User: The target is a bacterial CoA-binding domain-containing protein.

Target sequence: MTSKKLIEEFLSEKNIAVVGVSGNRKKFGYVIYKELKSKGYNVYPVNPNATNVDGEKCYPSLLALSGKVETAILVITPFAAREVVKDAYIAGIKKIWMQQGSESEEAISYCKEVGIDVIHNECVLMFAEPAAFFHRAHRWVWGVVGKLPQ

Starting antibody Fv, with VH and VL each numbered sequentially: VH: EVQLVQSGAEVKKPGESLKISCKGSGYSSTVFWIGWVRQMPGKGLEWMGDILFNISDTTYSEKFKVQVTISADKSISTAYLQWSSLKASDTAMYYCARDELPSPGDGWAIMIYWGQGTLVTVSS VL: DIVMTQTPLSLSVTPGQPASISCRSSQSLLDDDGDNLLHWYLQKPGQSPQLLIYKASNRYSGVPDRFSGSGSGTDFTLKISRVEAEDVGVYYCSQNIQDPETFGQGTKVEIK

Modelled complex:
Amino acid sequence: MTSKKLIEEFLSEKNIAVVGVSGNRKKFGYVIYKELKSKGYNVYPVNPNATNVDGEKCYPSLLALSGKVETAILVITPFAAREVVKDAYIAGIKKIWMQQGSESEEAISYCKEVGIDVIHNECVLMFAEPAAFFHRAHRWVWGVVGKLPQ
Amino acid sequence: EVQLVQSGAEVKKPGESLKISCKGSGYSSTVFWIGWVRQMPGKGLEWMGDILFNISDTTYSEKFKVQVTISADKSISTAYLQWSSLKASDTAMYYCARDELPSPGDGWAIMIYWGQGTLVTVSS
Amino acid sequence: DIVMTQTPLSLSVTPGQPASISCRSSQSLLDDDGDNLLHWYLQKPGQSPQLLIYKASNRYSGVPDRFSGSGSGTDFTLKISRVEAEDVGVYYCSQNIQDPETFGQGTKVEIK
Repeated sequence: MTSKKLIEEFLSEKNIAVVGVSGNRKKFGYVIYKELKSKGYNVYPVNPNATNVDGEKCYPSLLALSGKVETAILVITPFAAREVVKDAYIAGIKKIWMQQGSESEEAISYCKEVGIDVIHNECVLMFAEPAAFFHRAHRWVWGVVGKLPQ
Repeated sequence: EVQLVQSGAEVKKPGESLKISCKGSGYSSTVFWIGWVRQMPGKGLEWMGDILFNISDTTYSEKFKVQVTISADKSISTAYLQWSSLKASDTAMYYCARDELPSPGDGWAIMIYWGQGTLVTVSS
Repeated sequence: DIVMTQTPLSLSVTPGQPASISCRSSQSLLDDDGDNLLHWYLQKPGQSPQLLIYKASNRYSGVPDRFSGSGSGTDFTLKISRVEAEDVGVYYCSQNIQDPETFGQGTKVEIK
């Protein structure tokens, strides 16, 4: 599976978890949450230290989202990513996007071992498009962004 | 390099409206805010508010919340600061600043790039 | 609102000598991830502010290594190891851990 195909498949999912969402609007996890919601995604915020974000329920871990999502974006420290990917496997997550600054070699290796597809070293907001989740996202991303993965 | 170019100096009378602009170029990041900072003559810096540019999500300091409107036009990469009715106490230098992550992997956005400033003079 | 207090408010320095500026906040600027959301700006005469130090101790790209920042929580310091003529201006500390973002009063640095 090419990186381009994996990105398209990831962004075709309407239901996405974002791990590392803070109530502080200048932290990047919050930004990703807000921007994906504005683009029509159903975003589940995850933070063990929060019960809500902008008045909506915040989940303590990916384990609380089992059966609700198959994709997750990690916006956390590399140290935290090592444990979060284990929860992702238990919760049935199929694809993970490790936002820049969240990558851990150990976490990436674990995902490969257990069969979770991983995107890393890319910013999800460069690729996300509004509206329909089938093939629209891949068409727009291909045609506009000059830094598309091969 | 990111550059912010602001509209030119303004001389106004109390009660008049005004809209000043901040046009960006050389963007390397897709996520940023444009903030507005006031500096009254001989005084320090005051944050007025900002806008998360791509989704037009605005935040205001309570001090300025009813006095100004912050907006953006994405089609021309421009943010605005607007008054419906100027007061003499609005005489100041107004800077726009771009908040973004200082480097890939940083977790916090910070005001990094600044416009040249727009001097607004309000007098009878 | 978080009050940022700078000392001194004015500093006259012989070229080549060190300078030190203190910034105190009315609340801790330390976030849950261990970052101190305290930043330093320089406004040279007739210019816009420019970022020097972010998150207490990180020099922004292109900033000379004679500038250093330190501190945590509520007490922060900017040091210039050897003041040069180009360092003249007003130095501001700022916080963005919470809204509204706030600045210190400024410290004017002059060459004697």

Reply: All structures and binding outcomes here are computer predictions, not measurements.

User: VH D50 forms salt bridges with target R25 and K26. What does D50Y do?

Reply: It is predicted to destabilize the complex, so the starting design remains the reference, the best so far. Tyrosine rests against target K26, but both salt bridges disappear and the antibody shifts. CDR-H3 gains contacts with target K26, F28 and G101, while VH V31 loses target F28 and V31, and VH W33 loses target K26. Putting a bulky, neutral ring beside two positive charges is the likely cost.

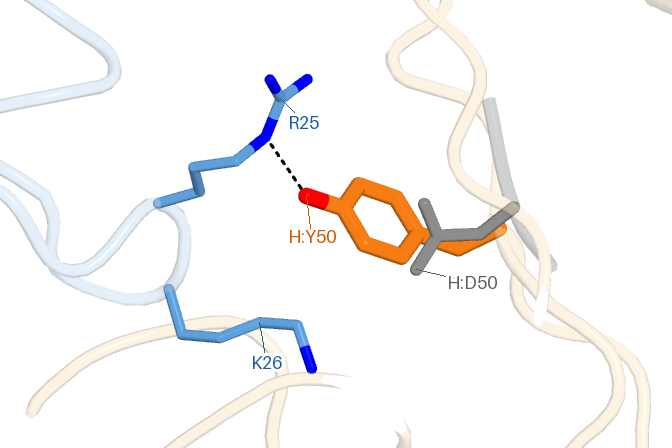
VH D50Y beside target R25 and K26, with the old side chain gray, the new one orange and target residues blue. Here and below, any dashes link polar atoms that lie close in one sampled model; a bond that most other predictions lack is treated as absent in the text.

User: In CDR-L1, VL D33 pairs with the charge of target K27. How does D33Q fare?

Reply: It comes out level in the prediction and is not kept. Glutamine gives up the salt bridge and lies against target T77, so one contact may offset the other.

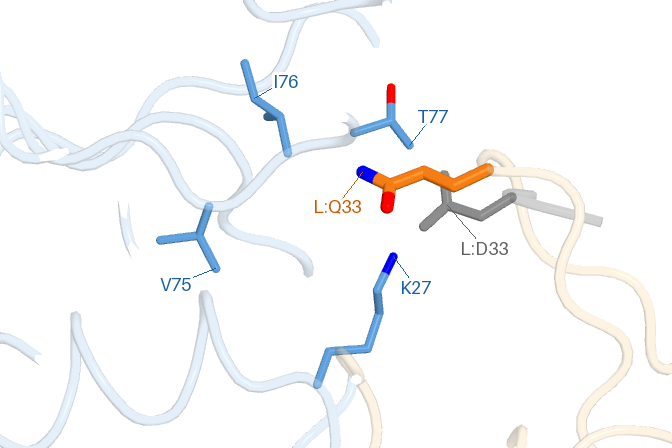
VL D33Q with target K27, V75, I76 and T77.

User: VH T59 touches target R25 and hydrogen-bonds to it. What about T59W?

Reply: The substitution is computed to be neutral, so threonine stays. Tryptophan still meets target R25, without the hydrogen bond, and VH V31 trades target F28 for E35. The broad ring may compensate for the lost bond.

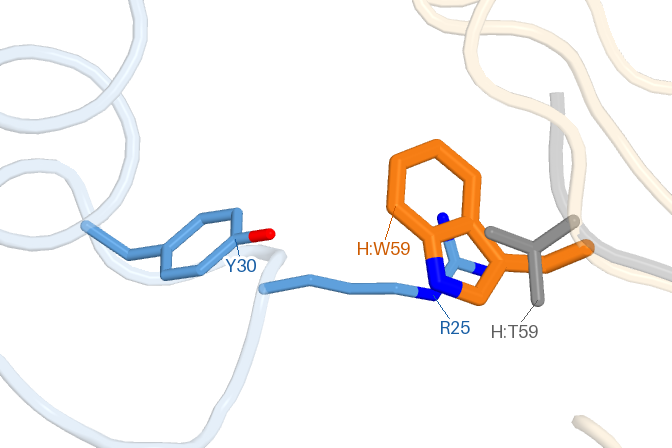
VH T59W with target R25 and Y30.

User: VH G105, in CDR-H3, only grazes target Q100 and G101. Does G105E matter?

Reply: Expected affinity is about the same, and the reference stands. Glutamate just brushes target G101, apparently finding no partner for its charge.

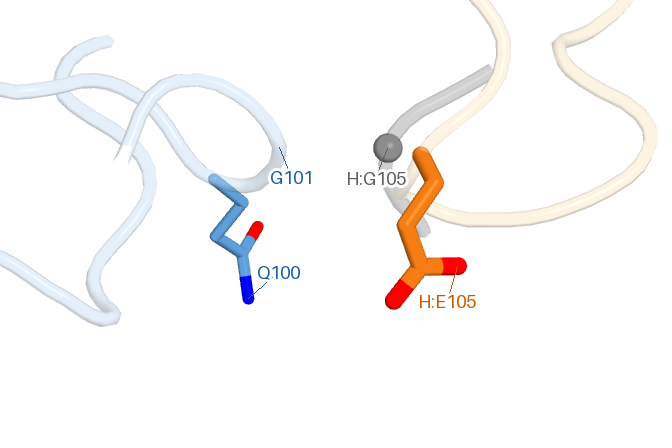
VH G105E near target Q100 and G101.

User: VL I97, in CDR-L3, has a backbone hydrogen bond to target N24. What happens with I97R?

Reply: There is no predicted gain or loss, and it is set aside. The bond gives way to a faint contact with target N24, while VH A109 settles against target K26, perhaps balancing it.

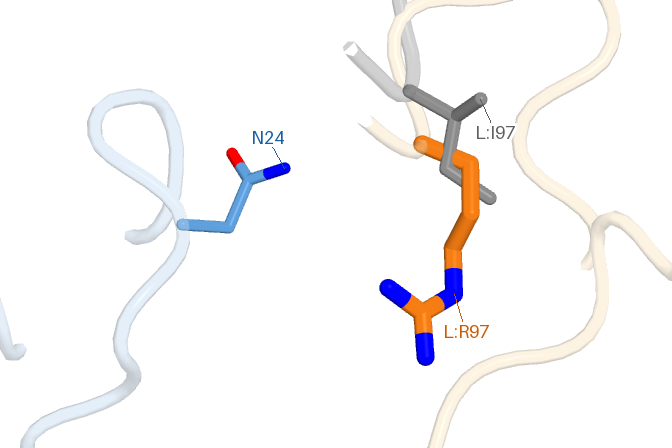
VL I97R beside target N24.

User: And VL I97T, starting from that same bond?

Reply: This candidate also ties in the prediction, so isoleucine remains. Threonine preserves the backbone bond to target N24. Together, these variants suggest that the side chain here matters little.

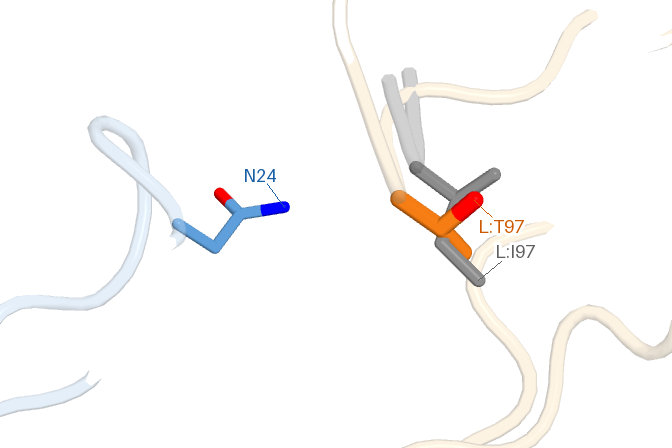
VL I97T beside target N24.

User: VL E101 makes a salt bridge with target K26. How does E101D compare?

Reply: Predicted binding is essentially unchanged, and glutamate is retained. Aspartate, one carbon shorter, has no lasting contact with the target. The bridge may be dispensable because VH D50 and D99 also pair with that lysine.

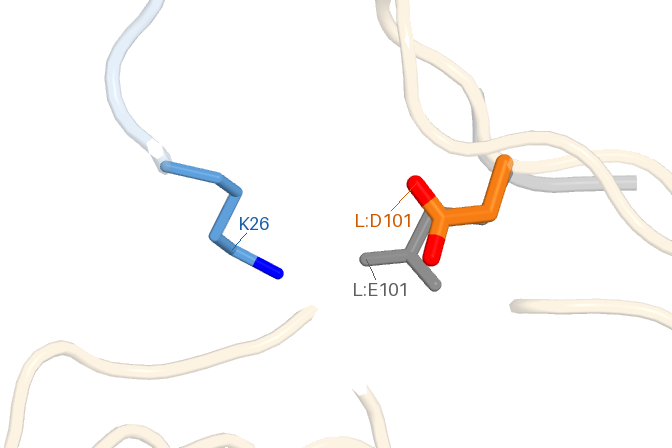
VL E101D with target K26.

User: In CDR-H3, VH G107 hydrogen-bonds to target F28, backbone to backbone. What does G107R do?

Reply: It is expected to enhance affinity, and this candidate becomes the reference. Arginine keeps the backbone bond and lies along target V75, I76 and T77. No salt bridge appears, so the benefit probably comes from its long side chain covering surface that glycine cannot reach.

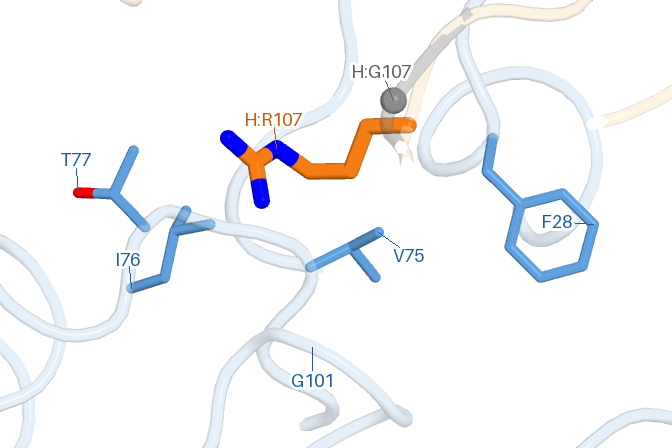
VH G107R with target F28, V75, I76 and T77.

User: VL D32 hydrogen-bonds to target N49 in this reference. What about D32Y?

Reply: It comes out neither ahead nor behind in the prediction and is dropped. Tyrosine leans on target N49, seemingly an even exchange for the hydrogen bond.

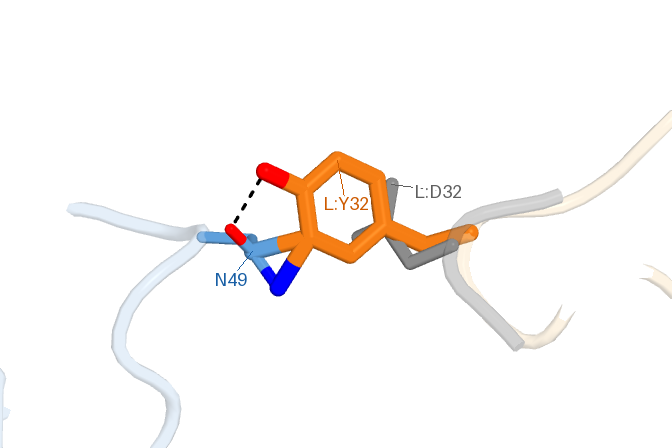
VL D32Y beside target N49.

User: What if VL D32L replaces that hydrogen-bonding aspartate instead?

Reply: The computed effect is again negligible, so aspartate stays. Leucine hardly reaches target N49, which suggests that neither bonding nor packing here contributes much.

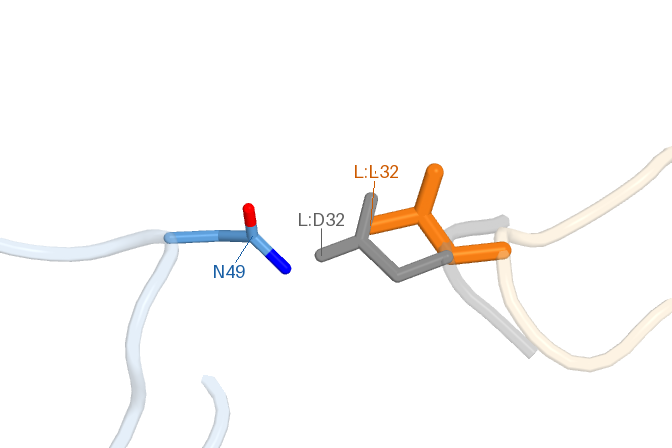
VL D32L beside target N49.

User: VH S29, in CDR-H1, has no consistent target contact. How does S29D do?

Reply: It matches the reference in the prediction and is not adopted. Aspartate skims target F134 and H138, probably too lightly to matter.

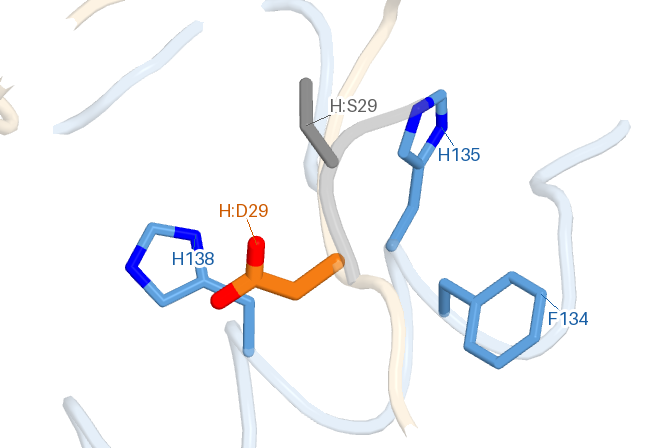
VH S29D near target F134, H135 and H138, with the old binder laid onto the new pose.

User: VH W33 sits against target K26 and V31. What follows from W33F?

Reply: A predicted gain, so it joins VH G107R in the reference. Phenylalanine touches the same residues, so the contacts alone do not explain the result. The smaller ring may simply fit more comfortably.

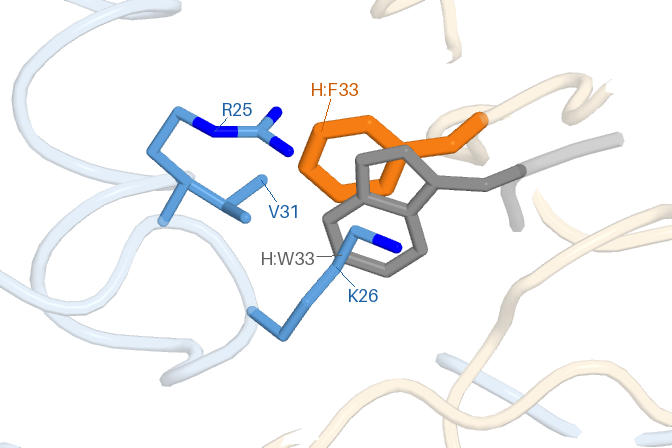
VH W33F with target R25, K26 and V31.

User: VH S103, in CDR-H3, makes no sustained contact with the target. And S103V?

Reply: The modelled complex is about as stable as before, and serine is kept. Valine finds no steady partner either, and VH R107 loses its contact with target V75, apparently at little cost.

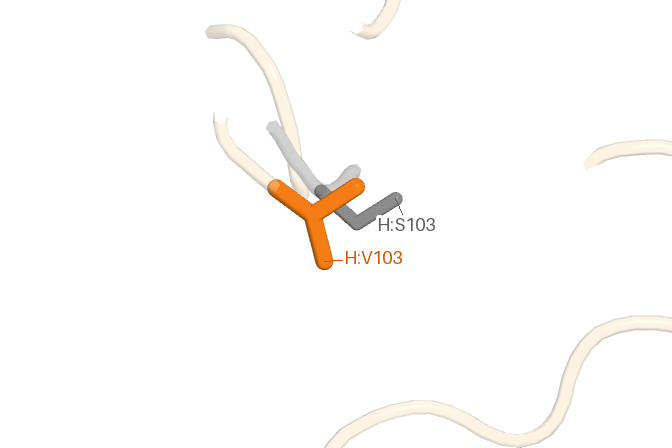
VH S103V, with no target residue close enough to be drawn.

User: VH A109 touches target K26, and their backbones share a hydrogen bond. What does A109F do?

Reply: The substitution is computed to be favorable and is carried forward. Phenylalanine preserves both interactions and also reaches target F28 and V31. Its ring likely covers a hydrophobic patch on that helix that alanine is too small to use.

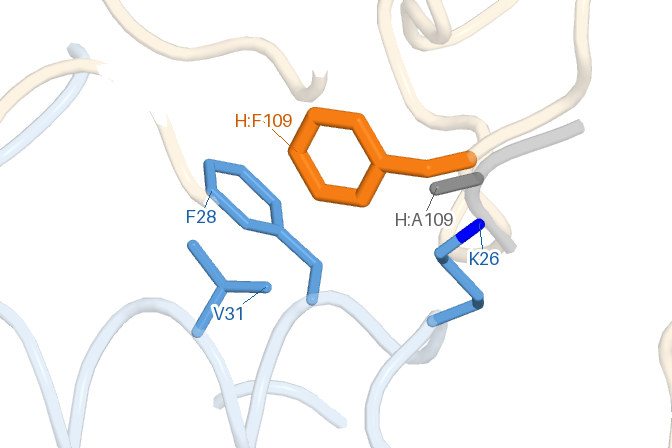
VH A109F with target K26, F28 and V31.

User: Which candidate ranks highest overall?

Reply: The one combining VH W33F, G107R and A109F, which comes out far ahead of the start in the prediction.

Its sequence: VH: EVQLVQSGAEVKKPGESLKISCKGSGYSSTVFFIGWVRQMPGKGLEWMGDILFNISDTTYSEKFKVQVTISADKSISTAYLQWSSLKASDTAMYYCARDELPSPGDRWFIMIYWGQGTLVTVSS VL: DIVMTQTPLSLSVTPGQPASISCRSSQSLLDDDGDNLLHWYLQKPGQSPQLLIYKASNRYSGVPDRFSGSGSGTDFTLKISRVEAEDVGVYYCSQNIQDPETFGQGTKVEIK

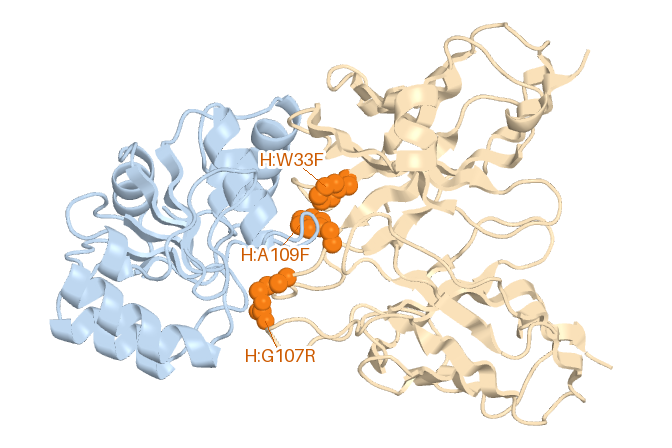
The final complex, with the target pale blue, the binder pale orange and side chains that differ from the start as orange spheres.

User: What does this target want from a binder?

Reply: The predictions favor acidic side chains around the target's basic loop: VH D50 at R25 and K26, VH D99 at K26, VL D99 at R25 and VL D31 at K27. Of these, only VH D50 is varied, and tyrosine there is the substitution to avoid. The bridges from VL D33 and E101 each appear dispensable.

They also favor a CDR-H3 that keeps its backbone bonds to target K26 and F28 while adding side-chain packing. That means a long arginine at VH 107 and an aromatic ring at VH 109, flanking VH W108 as it rests on the basic loop. At VH 33, phenylalanine is preferred to tryptophan, so larger is not always better. Changes at VH 29, 59, 103 and 105 or VL 32 and 97 offer no predicted benefit among these candidates.